The target is gamma-glutamylcyclotransferase from a Verrucomicrobiota bacterium.

Target sequence: MGAADQPLDGCWLACYGTLRRRSLYARTNHTATGRLQFWGYGLVCGRLRWQRAYPALVSEPGLVRVEIYRINDPAAFTWLDAYEGYIPGRPARSLFLRRLTPLHHPRLRVWVYHLNTALKLFGPPGDVPPMAEVREARRWISFG

Starting nanobody, numbered sequentially along the chain: EVQLVESGGGLVQAGGSLRLSCVASGISSLSPHMAWYRQPPGNERDWVATIIGDSTDYADSVKGRFTVSRDNAKNTLYLQMNSLEPEDTATYYCWDGFNRIWGQGTLVTVSS

Folding the sequences together gives this model.
């Protein structure tokens, strides 16, 4: 793949939880703003754990299916960072950390919100999702 | 159902003070991780202050003038705003990191 064929770093966002297009939050926020455009699906290395009612990506062996969005306006990050509790320049105070992350597939580098595992305030994330998230995850997985 | 309701906004002259309140309902206690954000007219929502347990942190533009605090007995988060400037004009929003919800906001207008 030549340089002219590679996607630009920083132009893509990957979503695995409440920012996905089928969740109420995603439909209310990024559809209304037009700042993110759904592009397709991908796989990111890691595993989903549950911080209470919310899925959280942690750096453990596995693959997580994500929705990939093109970032049409980087001002979208002001809203997204606030929603995820990421405070630029203050990682120790952030609930999630926004990191530029290479996807397992396709070969893109994407922004992804990772759980800040150093923040111990709520305890370790759990393995068992809430029932509502189980129904949503099953529906998402079944699209294959 | 968990709801956050902000109050205490209004019109104030530059140099003045206001105290904002954010009352949480539908829960027995405030989330350990809460914050204040503000959205100036025509602009994006900006971080103002965070409280995590007993630890606080502030945006550089408000440090020394604003103080975030909580009263767990009243399920209320506060933002004390002193030495207000016209640039502080915004709708102020309370955020609950545990429940990932926002209030509807309270408008603060600082006149010169």
């Amino acid at each position: 793949m030549g340089a002219a064929d590679q996607p630009l770093d920083g132009c893509w966002l990957a979503c695995y939880g409440t920012l996905r297009r089928r969740s109420l939050y995603a439909r209310t926020n990024h559809t209304a703003t037009g700042r993110l455009q759904f592009w397709g699906y991908g796989l990111v290395c890691g595993r989903l754990r549950w911080q209470r009612a919310y899925p959280a990506l942690v750096s453990e062996p596995g693959l997580v299916r994500v929705e990939i969005y093109r970032i049409n306006d980087p001002a979208a990050f002001t809203w997204l960072d606030a929603y995820e509790g990421y405070i630029p320049g203050r990682p120790a105070r952030s609930l999630f950390l926004r990191r530029l992350t290479p996807l397992h597939h396709p070969r893109l580098r994407v922004w992804v919100y990772h759980l800040n595992t150093a923040l111990k305030l709520f305890g370790p994330p759990g393995d068992v999702p809430p029932m509502a998230e189980v129904r949503e995850a099953r529906r998402w997985i079944s699209f294959g | 159902e968990v709801q956050l309701v902000e109050s205490g906004g209004g019109l104030v002259q530059a140099g003045g003070s206001l105290r904002l309140s954010c009352v949480a309902s539908g829960i027995s206690s405030l989330s350990p991780h809460m914050a204040w954000y503000r959205q100036p007219p025509g602009n994006e929502r900006d971080w103002v202050a965070t409280i995590i347990g007993d630890s606080t942190d502030y945006a550089d533009s408000v440090k020394g003038r604003f103080t975030v605090s909580r009263d767990n007995a009243k399920n209320t988060l506060y933002l004390q705003m002193n030495s207000l400037e016209p640039e502080d004009t915004a709708t102020y929003y309370c955020w609950d990191g545990f429940n990932r919800i926002w209030g509807q906001g309270t408008l603060v207008t600082v006149s010169s």

All structures and binding outcomes described here are in silico predictions, not measurements.

The first candidate, H33W/F98R, alters two binder loops. His33 in CDR1 rests against target Leu95 and Phe122, and Phe98 in CDR3 against target Arg52 and Phe122. It underperforms in silico relative to the starting design, which remains the reference, meaning the best design so far. No reliable pose emerges, so crowding by tryptophan and repulsion between the new arginine and target Arg52 are only conjectures.

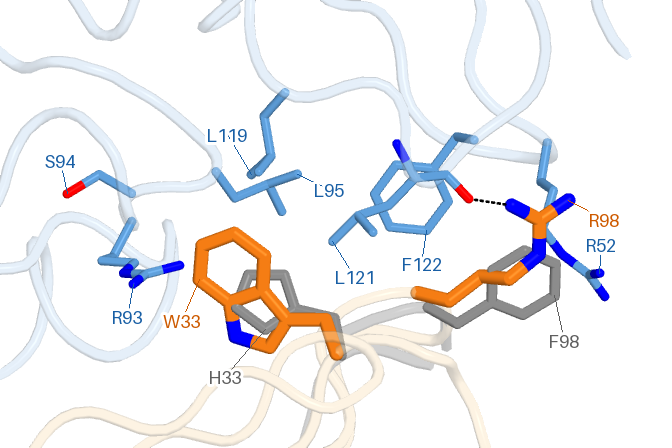
H33W/F98R, with old side chains in gray, new ones in orange, and target residues including Arg52, Leu95 and Phe122 in blue. Only one of the repeated predictions is pictured each time, with dashes for its possible hydrogen bonds; a bond that most other predictions lack is treated as absent in the text.

G97A/N99L changes two CDR3 residues: Gly97 grazes target Leu95, and Asn99 grazes target Arg52. Predicted affinity is much higher, and this candidate becomes the reference. Ala97 makes a backbone hydrogen bond to target Tyr54 and meets Phe122, while Leu99 lightly touches target Ala53 and Tyr54. Binder Trp95 takes over from Arg100 in hydrogen bonding to the target's Tyr83 backbone, Arg100 gains target Thr18 and Leu95, and His33 loses target Phe122. The benefit may come from a reseating of CDR3, although neither mutation can be credited alone.

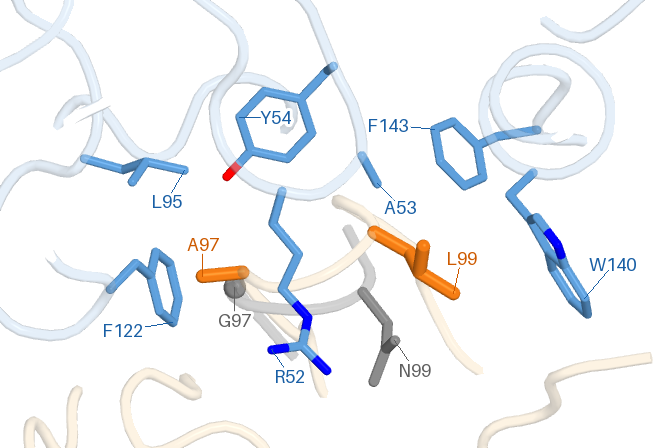
G97A/N99L beside target Arg52, Ala53, Tyr54, Leu95 and Phe122.

In S31H/D57Y, the replaced residues are CDR1 Ser31, which brushes target Phe122, and CDR2 Asp57, which forms salt bridges with target Arg90 and Arg93. The pair is computed to be unfavorable. His31 finds no lasting partner, Tyr57 lies against target Ile87, and the binder shifts, moving its Trp47 from target Ile87 and Arg90 to Thr78. Removing a negative charge beside two arginines is a plausible cause.

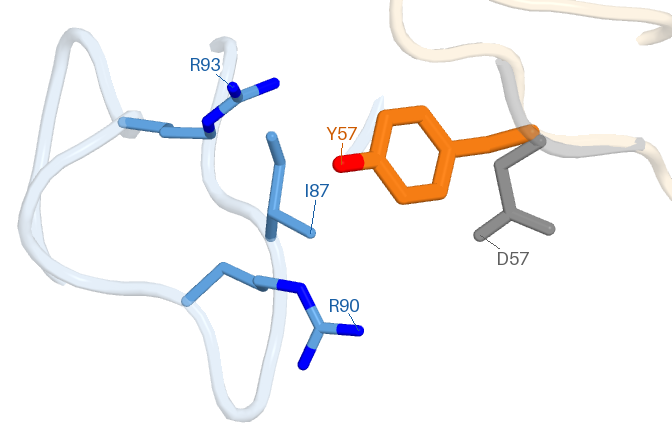
D57Y with target Ile87, Arg90 and Arg93, the old binder superposed on the new pose.

S31R/I52Q again replaces Ser31, together with CDR2 Ile52, which sits against target Arg93, Leu119 and Leu121. Predicted affinity is far lower, and the binder cannot be placed with confidence. A polar amide may be a poor substitute for isoleucine next to two leucines, but the arginine could also be responsible.

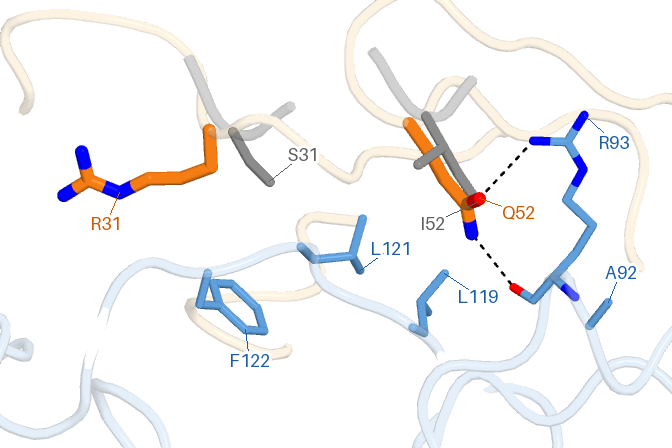
S31R/I52Q near target Arg93, Leu119, Leu121 and Phe122.

W95Q/F98W exchanges two aromatic residues of CDR3. Trp95 hydrogen bonds to the backbone of target Tyr83 and covers Gly85 and Leu95, while Phe98 contacts target Arg52 and Phe122. The candidate underperforms severely in silico and yields no dependable complex. Glutamine can donate a hydrogen bond but lacks the broad face of an indole, which may matter here; the effect of the larger ring at position 98 cannot be separated.

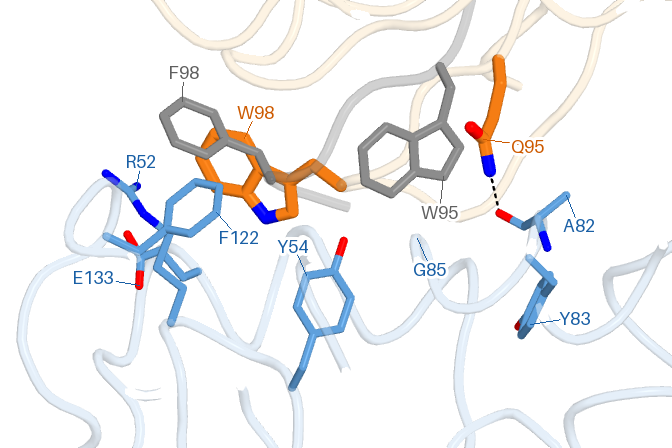
W95Q/F98W among target Arg52, Tyr83, Gly85 and Phe122.

L99M/R100L also lies in CDR3. Leu99 only skims target Ala53 and Tyr54, whereas Arg100 forms a salt bridge with target Glu84, hydrogen bonds to Thr18 and lies against Tyr54, Tyr83, Leu95 and Phe96. The change is computed to be strongly unfavorable, with no trustworthy pose. Leucine can supply neither polar interaction, so leaving target Glu84 without its countercharge is a likely, though unisolated, cause.

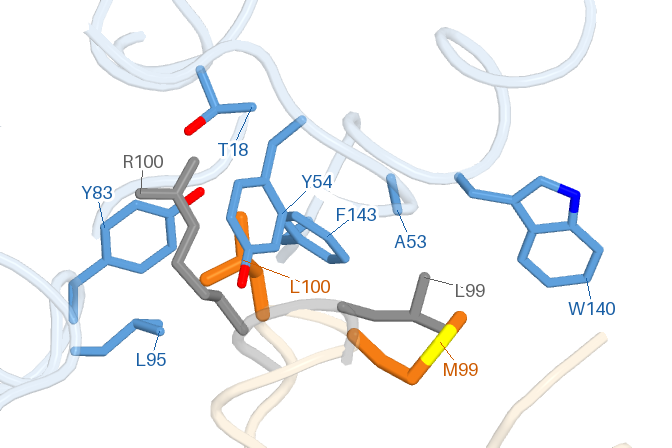
L99M/R100L superposed on the reference pose, with target Thr18, Tyr54, Tyr83 and Leu95.

S31P/L99Q replaces two marginal contacts, those of Ser31 with target Phe122 and of Leu99 with target Ala53 and Tyr54. Predicted affinity is lower. Pro31 has no persistent contact, and Gln99 touches the same residues as leucine just as lightly, so the contacts offer little explanation.

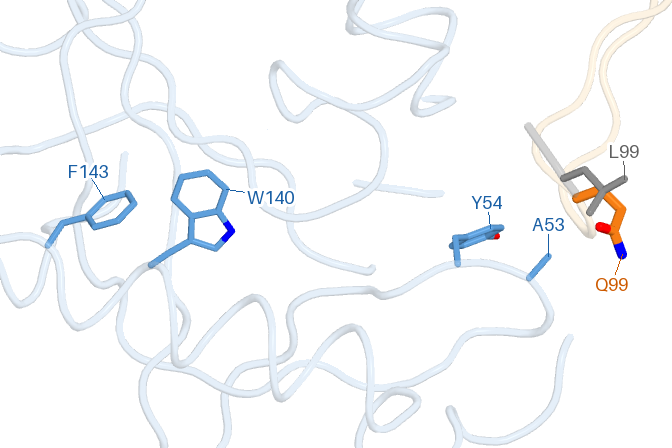
L99Q with target Ala53, Tyr54, Trp140 and Phe143.

P32Y/R100K combines a mutation of CDR1 Pro32, which leans on target Leu121, with one of Arg100, the partner of target Glu84 and Thr18. It outperforms the reference in silico and replaces it. In a shifted pose, Lys100 retains the salt bridge and the packing against target Tyr54, Tyr83 and Leu95, but not the Thr18 hydrogen bond. Tyr32 just reaches target Lys120 and Phe122, binder Trp102 gains target Tyr83, and binder Ile52 leaves target Leu121. A positive charge on a long side chain thus appears sufficient at position 100, although either mutation could supply the gain.

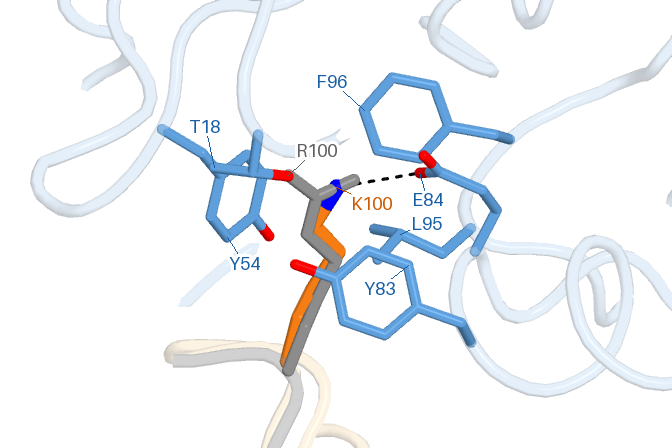
R100K surrounded by target Thr18, Tyr54, Tyr83, Glu84, Leu95 and Phe96.

H33P/A97G puts proline in CDR1 and restores the original glycine in CDR3. His33 and Ala97 both contact target Leu95, and Ala97 also makes the backbone hydrogen bond to target Tyr54. The combination is computed to be favorable and becomes the reference. The pose moves again: Pro33 nestles against target Leu95 and Leu119, Gly97 keeps the hydrogen bond, and binder Tyr32 now hydrogen bonds to target Gln51 and meets Leu95. Proline may suit the leucine patch while restraining CDR1 in a useful shape. The bond to target Tyr54 evidently does not need the alanine methyl group.

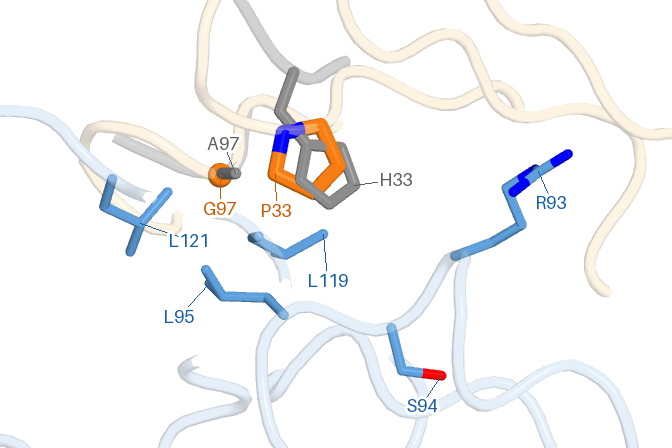
H33P/A97G near target Arg93, Leu95, Leu119 and Leu121.

S29L/L99W enlarges CDR1 Ser29, which has no stable contact with the target, and Leu99, at the edge of target Ala53 and Tyr54. This candidate underperforms in silico. Leu29 remains unengaged, while Trp99 presses against target Ala53. The contacts do not account for the decline, and closer packing is clearly no guarantee of a better prediction.

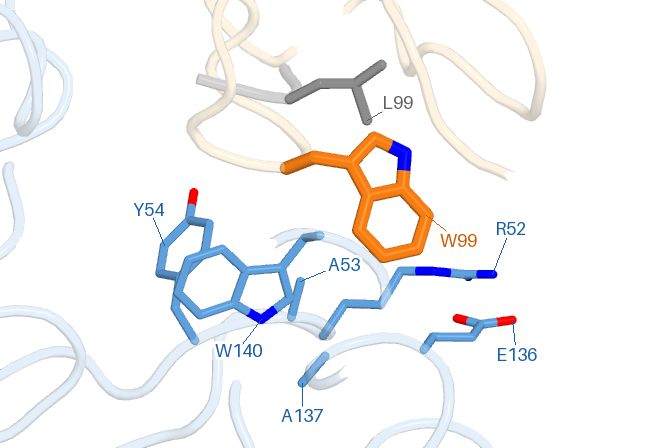
L99W beside target Arg52, Ala53, Tyr54 and Trp140.

D54S/F98M alters CDR2 Asp54, which lacks a consistent target partner, and Phe98, which now rests on target Arg52 alone. Predicted affinity is essentially unchanged, and the reference is kept. Ser54 likewise has no partner, Met98 preserves the Arg52 contact, and binder Ile101 picks up target Phe143. In this setting, a flexible nonpolar side chain seems able to stand in for the ring.

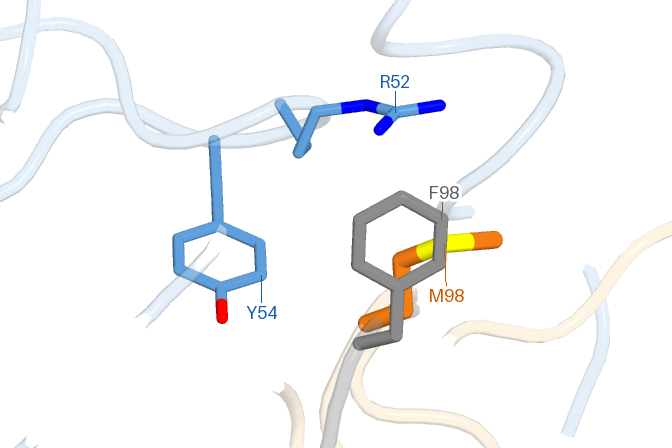
F98M with target Arg52 and Tyr54.

T50A/L99G trims two lightly engaged side chains, CDR2 Thr50 near target Ile87 and Arg93, and Leu99 near target Ala53 and Tyr54. It is computed to be unfavorable. Ala50 keeps only a faint contact with target Ile87, and Gly99 with target Tyr54. Small packing losses or a more flexible CDR3 could be responsible.

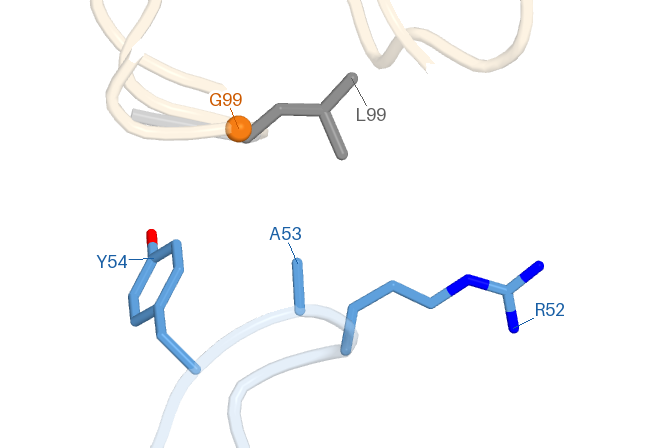
L99G next to target Arg52, Ala53 and Tyr54.

S29I/S31Q replaces two CDR1 serines, the unengaged Ser29 and Ser31, which in the current reference lies against target Phe122. Predicted affinity is lower. Ile29 gains no stable contact, Gln31 merely brushes target Leu121, and binder Tyr32 loses both its hydrogen bond to target Gln51 and its contact with Leu95. The larger side chains may disturb the loop arrangement that positions the tyrosine.

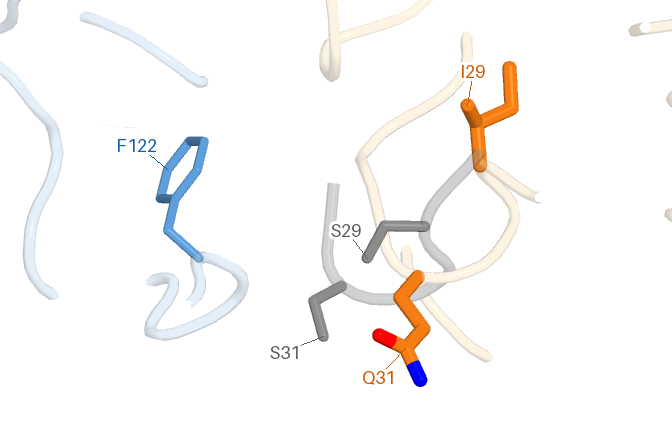
S29I/S31Q with target Phe122.

P33N/T50E changes Pro33, seated on target Leu95 and Leu119, and Thr50, on the fringe of target Ile87 and Arg93. The candidate underperforms by a wide margin in silico. Glu50 forms a salt bridge with target Arg93, but the pose shifts and Asn33 scarcely reaches the two leucines. Binder Tyr32 loses target Gln51 and Leu95, and binder Ile52 loses target Arg93. The added ion pair apparently cannot offset the disrupted packing, and may itself contribute to the shift.

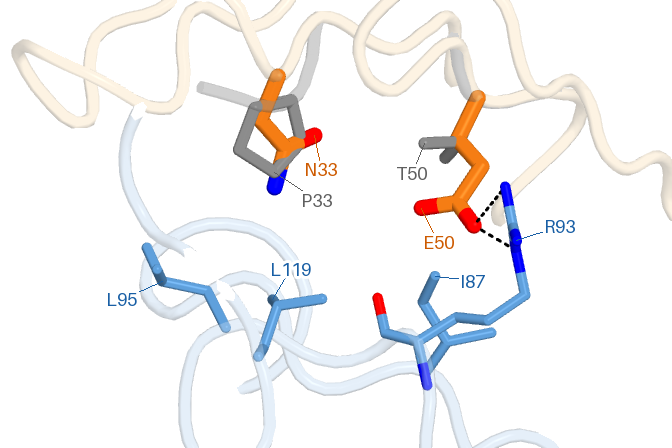
P33N/T50E with target Ile87, Arg93, Leu95 and Leu119, the old binder superposed on the new pose.

T50V/D57V places valine at two CDR2 sites: Thr50, close to target Ile87 and Arg93, and Asp57, which pairs with target Arg90 and contacts Arg93. Predicted affinity is much lower. Val50 meets target Ile87 and Val57 touches both arginines, but the salt bridge is gone. Target Arg90 also loses its backbone hydrogen bond with binder Tyr58 and its salt bridge with binder Asp60. Together with the D57Y candidate, this suggests that packing is a poor replacement for the charge at position 57.

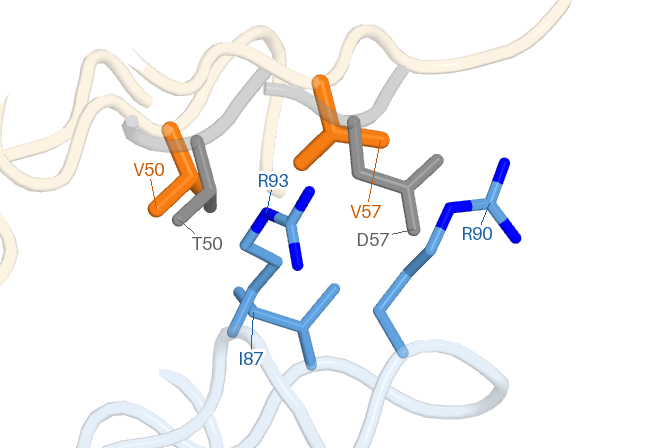
T50V/D57V facing target Ile87, Arg90 and Arg93.

Y32R/L99G replaces Tyr32, which hydrogen bonds to target Gln51 and lies on Leu95 and Leu121, and Leu99, which grazes target Ala53 and Tyr54. It is computed to be highly unfavorable, and no credible pose is obtained. Arginine may fit poorly against the leucines, although L99G, also present in an earlier unfavorable pair, may share the blame.

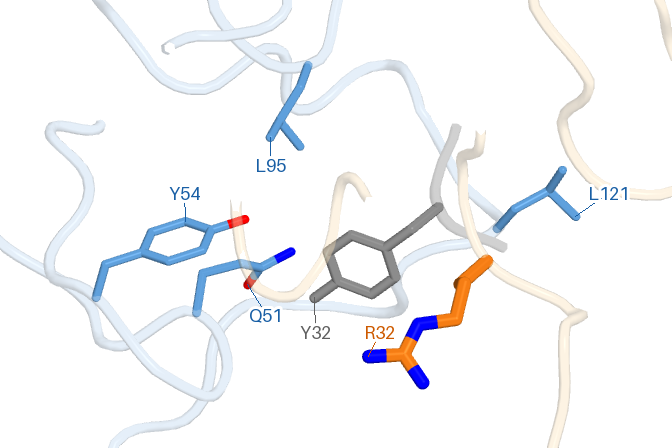
Y32R among target Gln51, Tyr54, Leu95 and Leu121.

The best design is therefore the reference established by H33P/A97G. Because position 97 reverts to glycine, it differs from the start by P32Y/H33P/N99L/R100K. Its interface is confidently modelled, and its predicted affinity is far higher than that of the starting nanobody.

Final sequence: EVQLVESGGGLVQAGGSLRLSCVASGISSLSYPMAWYRQPPGNERDWVATIIGDSTDYADSVKGRFTVSRDNAKNTLYLQMNSLEPEDTATYYCWDGFLKIWGQGTLVTVSS

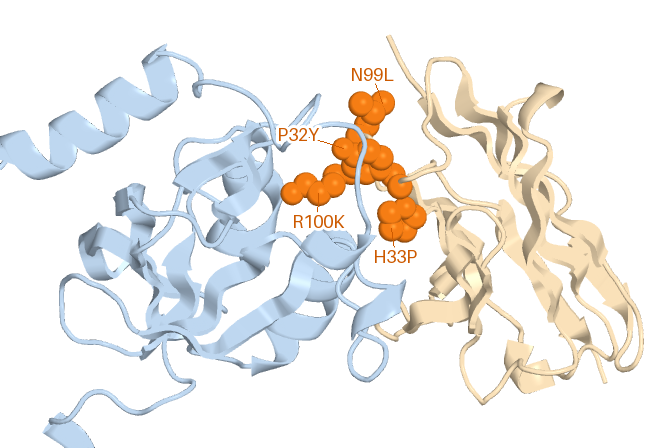
The final complex, with the target in pale blue, the binder in pale orange, and side chains that differ from the start as orange spheres.

Since every candidate carries two mutations, the preferences of single positions remain inferences. In CDR3, the predictions favor a long, positively charged side chain at position 100 to pair with target Glu84, tryptophan at 95 to reach the backbone of target Tyr83, and a small residue at 97 with a backbone hydrogen bond to target Tyr54. Position 98 appears to accept phenylalanine or methionine against target Arg52. Leucine is preferred at 99, although its sparse contacts do not show why.

In CDR1, the predictions favor Ser31, Tyr32 and Pro33 against the target's nonpolar patch of Leu95, Leu119, Leu121 and Phe122, with the tyrosine also bonding to target Gln51. Target Arg90 is best met by the binder's acidic Asp57 and Asp60, and target Arg93 by binder Ile52 and Ser55. The framework contributes Tyr37 and Trp102 on target Ala82, Trp47 on target Ile87 and Arg90, and Glu44 opposite target Arg35, none of them tested by mutation. The predictions disfavor candidates that remove the charge at binder position 57 or 100, replace Ser31, or put strongly polar side chains at the packing positions 32, 33, 52 and 95.